# Mutating a nanobody against ejaculatory bulb-specific protein 3-like

The target was ejaculatory bulb-specific protein 3-like, from Coccinellini.

Target sequence: MKLLLLFVFAAAATTVYCDLKDVDKTLAKIDFEAVRASGRLLENMFNCLIDGVRCTPDAKELRKFLPEILETCCAECTEKLYGETKRMVDFLHKYKPEYGKRALDKFDPDGTLVGKCDAAFQAKGINLSGFRM

Starting nanobody, numbered sequentially along the chain: QVQLVETGGGLVQPGGSLRLSCAASGFTFSKRGMGWARQVPGKGLEWVSYINFLGNTKYQDSVKGRFTISRDNAKSTVYLQMNSLKPEDTAVYYCATRGYDRELGKVAYSWGQGTQVTVSS

Co-folded model of the target and the binder:
Amino acid sequence: MKLLLLFVFAAAATTVYCDLKDVDKTLAKIDFEAVRASGRLLENMFNCLIDGVRCTPDAKELRKFLPEILETCCAECTEKLYGETKRMVDFLHKYKPEYGKRALDKFDPDGTLVGKCDAAFQAKGINLSGFRM
Amino acid sequence: QVQLVETGGGLVQPGGSLRLSCAASGFTFSKRGMGWARQVPGKGLEWVSYINFLGNTKYQDSVKGRFTISRDNAKSTVYLQMNSLKPEDTAVYYCATRGYDRELGKVAYSWGQGTQVTVSS
Repeated sequence: MKLLLLFVFAAAATTVYCDLKDVDKTLAKIDFEAVRASGRLLENMFNCLIDGVRCTPDAKELRKFLPEILETCCAECTEKLYGETKRMVDFLHKYKPEYGKRALDKFDPDGTLVGKCDAAFQAKGINLSGFRM
Repeated sequence: QVQLVETGGGLVQPGGSLRLSCAASGFTFSKRGMGWARQVPGKGLEWVSYINFLGNTKYQDSVKGRFTISRDNAKSTVYLQMNSLKPEDTAVYYCATRGYDRELGKVAYSWGQGTQVTVSS
């Protein structure tokens, strides 16, 4: 009984979460190079992703995937999502580290998410803990 | 380890209300999505509602507008307020969670023992 329920729960749970393979369609609608090149566009993107304000429709769609990404340490992210995440994180470290810190202060004020996820991200070349150095 | 304990089930007449509670321990509750599923007699297991760690909610169509999921991170507790109950809502209700397990290196699932809700005229 309990063993069967475990397998059925696992199958049922996958139908509730957003399917991250759909995120690639949303990523294709956003010109992230243009966003990184403009202080105003970058600020608006992070206001949307962090606080849910001043969202374009495409940024609002992207924001919907964020809880799943964080809850799973991006373990189910697509290669495109990993690649864009790495490019943005590298950009923030070099040019706008305050945005990386602002995101962590909002989503992980006590550090437990980074503590759980950092090894998985570092294996993909994504450095989250460095924003709090 | 992860423990989920449901309470609040019982017998109620059609049109009535119940509030289910799920006390959670053994993980960082504030960083994990929580959900409810139900085992309906003669049918399989189905998801009922979900709330992510940011507080966004999702409902199956048959309960939308009647059920409300909520969470209290300070008490590590998730709730399901069930209003306008119907005989078809009769089921064992399970609290569940899904998240990254660092030791396994993958997503893991956990669920409680369940609480019976019976809606009968």

All structures and binding effects described here were computed, not measured.

## CDR3 and CDR2 around target residues 67 to 76

The first variant carried Y100V in the binder's CDR3, and computed binding went down sharply from the starting design, which served as the reference. Y100 had made a backbone-to-backbone hydrogen bond with target E71 while resting against target T72, C73, A75 and K116. With valine, the nanobody could not be placed reliably. A short, branched side chain probably could not span the surface that the ring had covered.

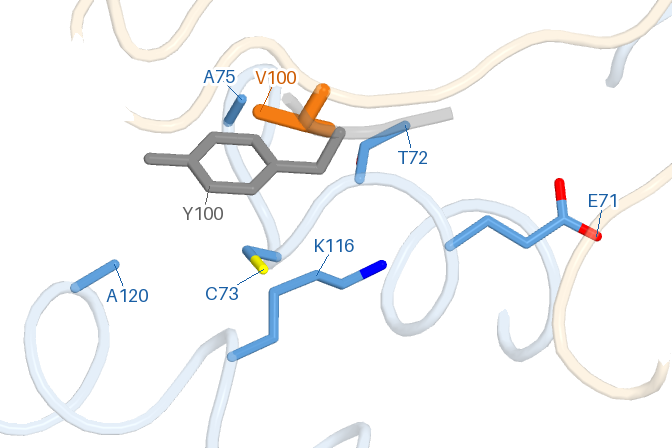
Y100V is shown with the old side chain in gray, the new one in orange, and target E71, T72, C73, A75 and K116 in blue. Each close-up shows one of several predicted models, with close polar atoms joined by dashes; the text goes by what most predictions agree on, which may be fewer bonds.

N56L in CDR2 came together with R98D in CDR3, and predicted binding was greatly reduced. N56 had only grazed target P67, whereas R98 had lain against target Y17 and formed salt bridges with target E68 and E76. No dependable complex emerged. Putting a carboxylate between those glutamates seemed the likelier cause, although the mutations were not separated.

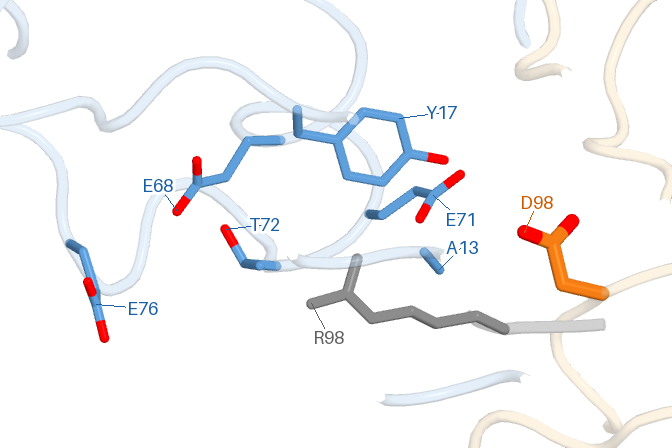
R98D is shown with target Y17, E68, E71, T72 and E76.

The CDR2 mutation N52S was inferior by the score. Serine touched target P67 as asparagine had, but the neighboring binder residue F53 lost its backbone hydrogen bond to target E71. Asparagine may have helped hold the loop in shape.

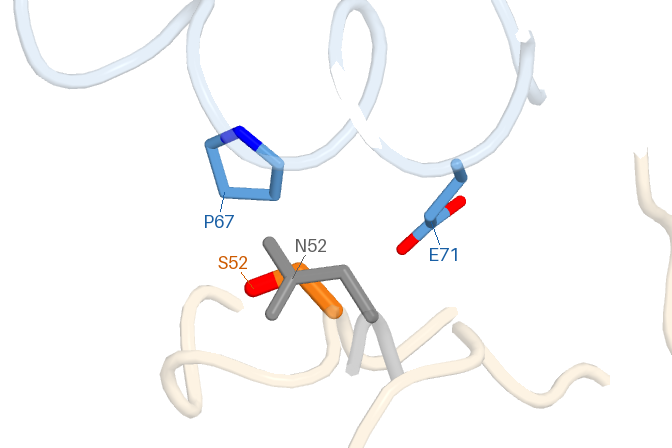
N52S appears beside target P67 and E71.

With Y100D, computed binding went down steeply. The nanobody's placement became uncertain, so no contacts could be assigned to the aspartate. The mutation removed the ring that had covered target T72, C73 and A75 and brought negative charge near target E71, either of which could have hurt.

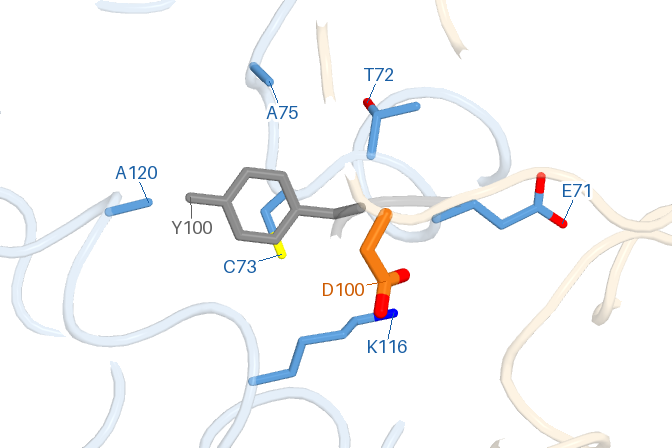
Y100D, laid onto the earlier design's pose, is shown with target E71, T72, C73, A75 and K116.

## The target's hydrophobic N-terminal stretch

Pairing K58R in CDR2 with Y109I in CDR3 improved predicted binding, and this variant became the reference. K58 had hydrogen-bonded to the backbone of target V16, while arginine lay against target V16 and Y17, an arrangement suited to its flat guanidinium group. Y109 had touched target A10 and A13, but isoleucine found no lasting partner.

In the binder's framework, W47 gained contacts with target F9 and Y17, and W111 lost target L6. The smaller residue at 109 may have let this stretch settle differently against the nanobody, but neither mutation could be credited alone.

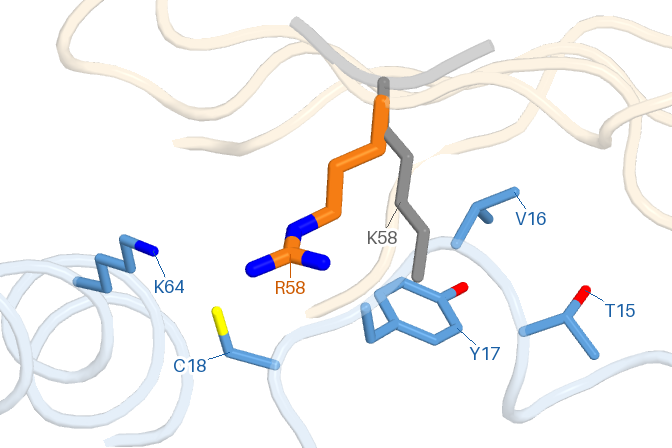
K58R is shown with target T15, V16, Y17, C18 and K64.

## The CDRs facing the target's acidic patches and helices

K31R in CDR1 and R98K in CDR3 together reduced predicted binding. R31 kept the salt bridges to target D108 and D110 and the hydrogen bond to target T112, but no longer touched target L113. K98 likewise kept the bridges to target E68 and E76.

Packing changed elsewhere: binder W47, Y50 and F53 lost target F9, V16 and L70, respectively, while binder L54 and Y100 gained target R63 and K116. Preserving the charges was not enough, which suggested that side-chain shape mattered at one or both positions.

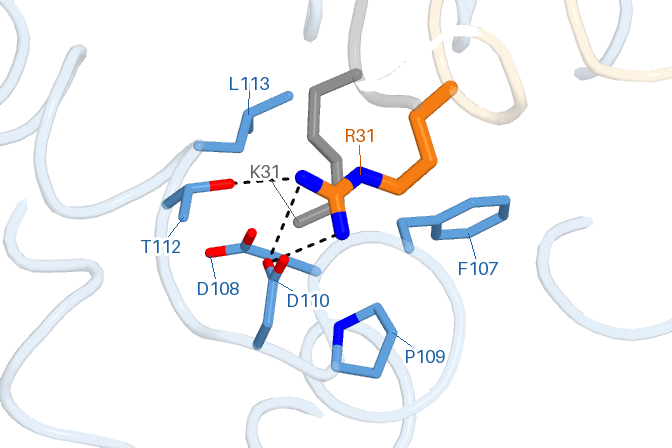
K31R is shown among target D108, D110, T112 and L113.

F53L in CDR2 left predicted binding essentially unchanged, and the reference kept phenylalanine. Leucine gave up target P67 and F107 but still sat against target L70 and E71, with the backbone hydrogen bond to E71 intact. The ring's extra reach apparently added little.

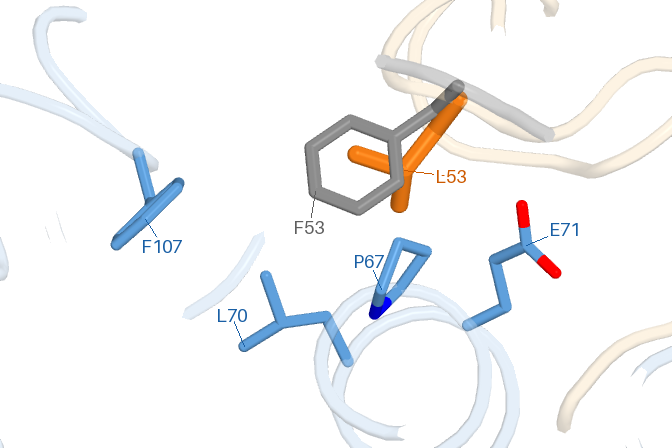
F53L appears with target P67, L70, E71 and F107.

The CDR3 mutation R102V was about level by the score and was not carried forward. Valine leaned on target K116 just as arginine had, so that contact did not seem to need a long or charged side chain. Binder Y50 lost its hydrogen bond to target E71 and binder Y100 lost target A120, while binder F53 gained target L113.

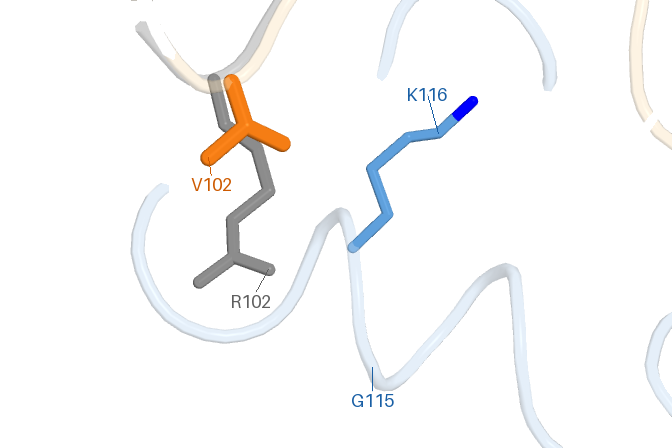
R102V is shown next to target G115 and K116.

Computed binding went far down when R98P and L104R were combined in CDR3. Proline stayed against target Y17 but could not form the salt bridges to target E68 and E76. Position 104 had no persistent contact before or after. Binder R58 picked up a bridge to target E68, while binder W47 and Y50 lost packing on the target's N-terminal stretch. The missing charge at 98 was a plausible cause, though proline's rigidity or the new arginine could have contributed.

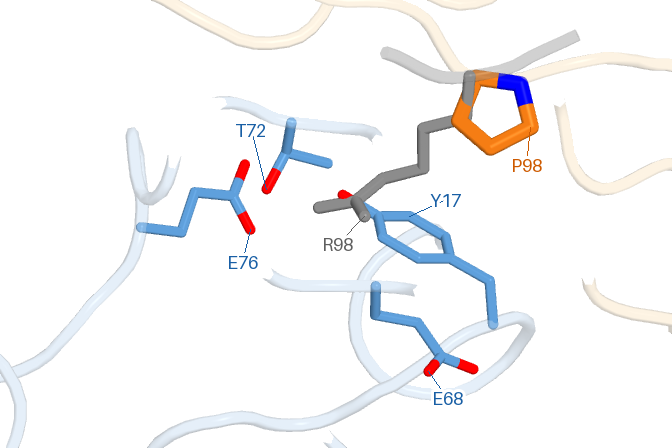
R98P is shown with target Y17, E68, T72 and E76.

N52S was then made in the reference containing R58 and I109, and predicted binding was again reduced. Serine still touched target P67. This time binder Y50 lost target V16, and binder I109 gained target A10. Asparagine was thus preferred in both backgrounds, but the contacts offered no common explanation.

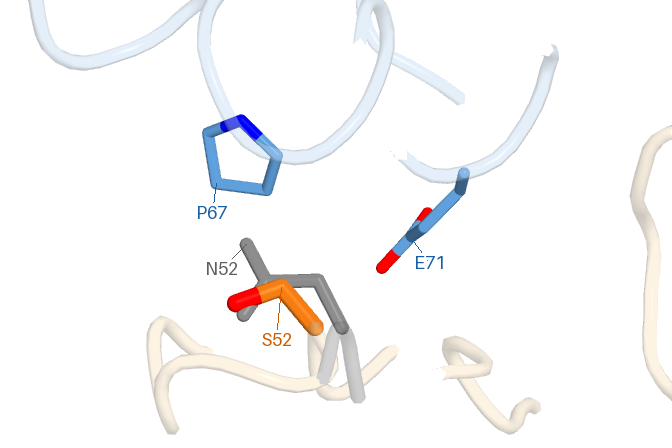
N52S is drawn alongside target P67 and E71.

R98L, on its own, was far inferior by the score. Leucine preserved the contact with target Y17, but the bridges to target E68 and E76 disappeared and the nanobody shifted on the target. Binder R58 left target V16 and paired with target E68 without making up the loss. This variant isolated position 98 and suggested that hydrophobic contact could not replace a positive charge between the glutamates.

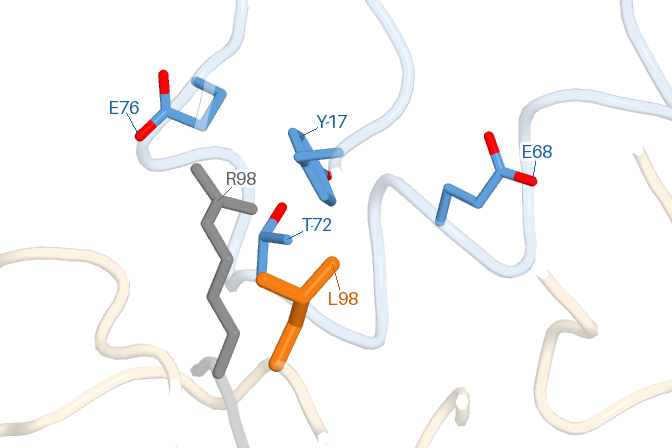
R98L appears among target Y17, E68, T72 and E76.

The combination of N52K and Y100M greatly reduced predicted binding. N52 had rested on target P67, and Y100 on target T72, C73, A75 and A120, but the variant gave no trustworthy binding geometry. Flexible methionine may have been a poor substitute for the flat ring, in keeping with the valine and aspartate results, although lysine at 52 could also have disrupted CDR2.

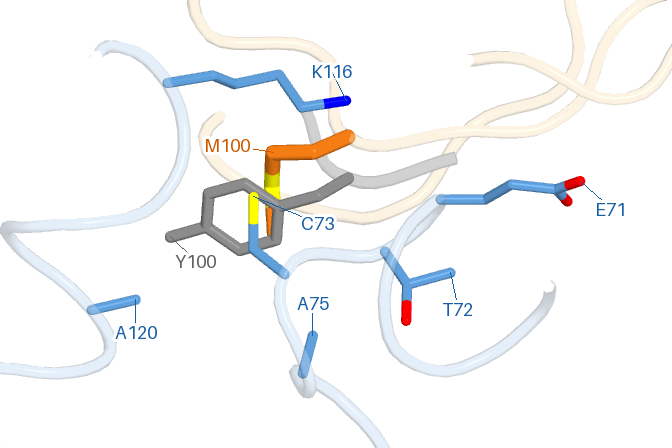
Y100M is shown with target E71, T72, C73, A75 and A120.

## The target's N-terminal helix and adjoining loop

With I109F in CDR3, computed binding went down. Phenylalanine reached target F9, A10 and A13, where isoleucine had made no stable contact, and binder A96 also gained target F9. However, binder W47 lost target F9 and Y17, and binder R58 lost target V16. W47 had also lacked those contacts when 109 was tyrosine, so an aromatic ring here may have gained its own packing at the expense of other residues.

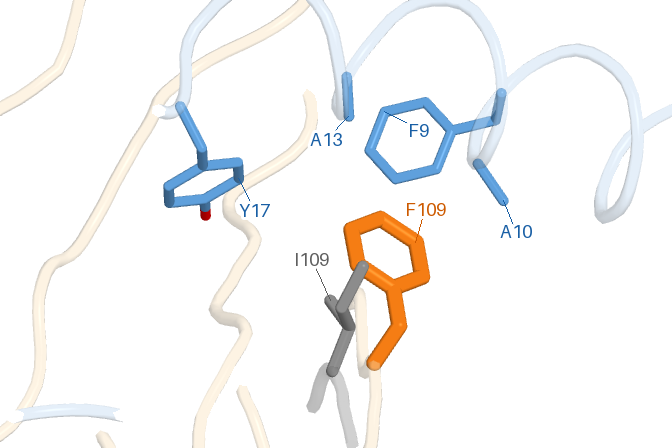
I109F is shown with target F9, A10, A13 and Y17.

R58Y made no appreciable difference to predicted binding, and arginine stayed in the reference. Tyrosine touched target V16 but not Y17, while binder Y50 lost target V16 and binder F53 gained target L113. Position 58 therefore did not appear to need a positive charge.

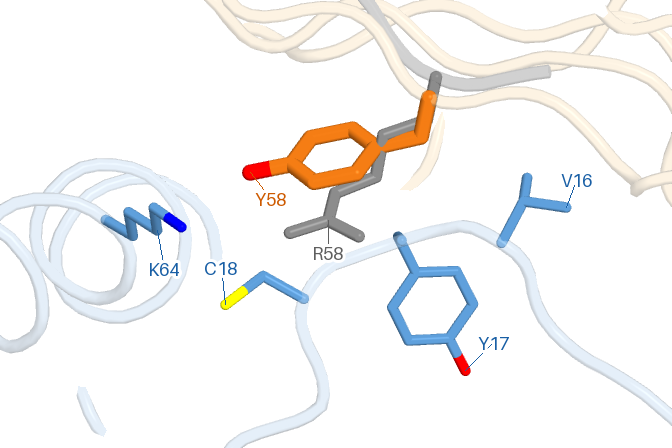
R58Y appears beside target V16, Y17, C18 and K64.

## CDR1 near target T112 and CDR3 near target T72

K31N in CDR1 was superior by the score and became the reference. Lysine's salt bridges to target D108 and D110 were lost, but asparagine kept the hydrogen bond to target T112 and the packing on L113, and added a hydrogen bond to target K116. Binder T28 also came against target T112, while binder R102 lost target K116.

Exposed salt bridges often contribute little because water competes for both partners. A short, neutral amide may simply have fitted more closely against this target helix, without placing positive charge near K116.

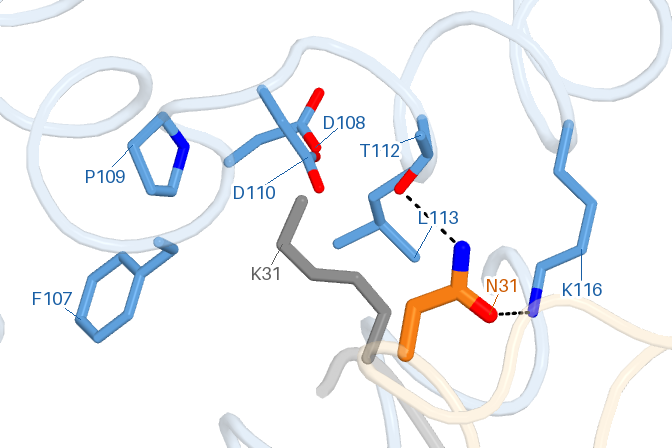
K31N is shown with target D108, D110, T112, L113 and K116.

V107Y in CDR3 sent computed binding sharply down. Valine had fitted against target T72 and E76, whereas tyrosine touched only T72. Binder Y100 also lost its backbone hydrogen bond to target E71 and its packing on target T72 and A75. The larger side chain probably pushed this part of CDR3 out of place, and new contacts with the target's N-terminal helix did not compensate.

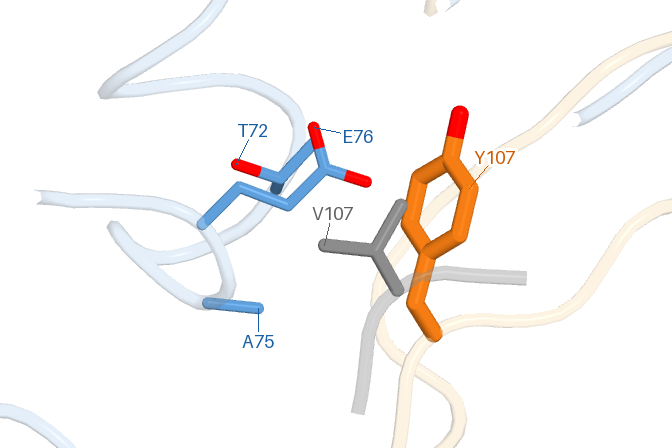
V107Y is shown beside target T72, A75 and E76.

## The interface as a whole

The best design carried K31N, K58R and Y109I. Its predicted binding was greatly improved over the start, and its interface was modelled with confidence.

Final nanobody: QVQLVETGGGLVQPGGSLRLSCAASGFTFSNRGMGWARQVPGKGLEWVSYINFLGNTRYQDSVKGRFTISRDNAKSTVYLQMNSLKPEDTAVYYCATRGYDRELGKVAISWGQGTQVTVSS

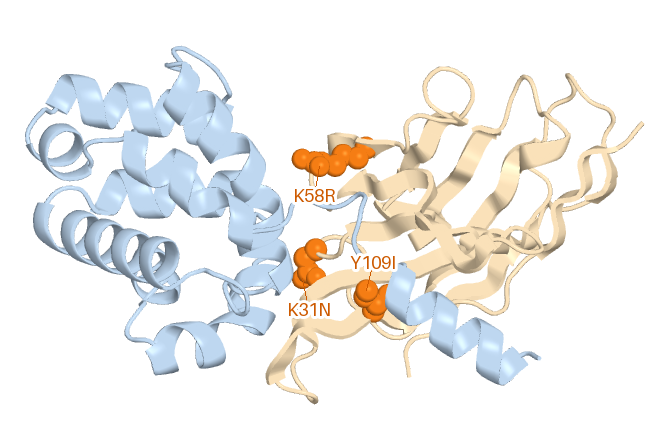
The whole final complex is shown with the target in pale blue, the binder in pale orange, and the side chains that differ from the start as orange spheres.

The predictions favored a binder anchored on target residues 67 to 76. In CDR3, that meant arginine at 98 between target E68 and E76, tyrosine at 100 across target T72, C73 and A75, and a compact valine at 107. In CDR2, they preferred asparagine to serine at 52 and accepted either phenylalanine or leucine at 53, with its backbone bonded to target E71.

Around that core, they favored a short, neutral hydrogen-bonding residue at binder position 31, arginine or tyrosine at 58, and isoleucine over phenylalanine at 109. Binder L45, W47, Y50 and W111, which were never varied, covered the target's hydrophobic N-terminal stretch. The changes to avoid, by these predictions, were removing the positive charge at 98, replacing the ring at 100 with a small or acidic side chain, and adding aromatic bulk at 107 or 109.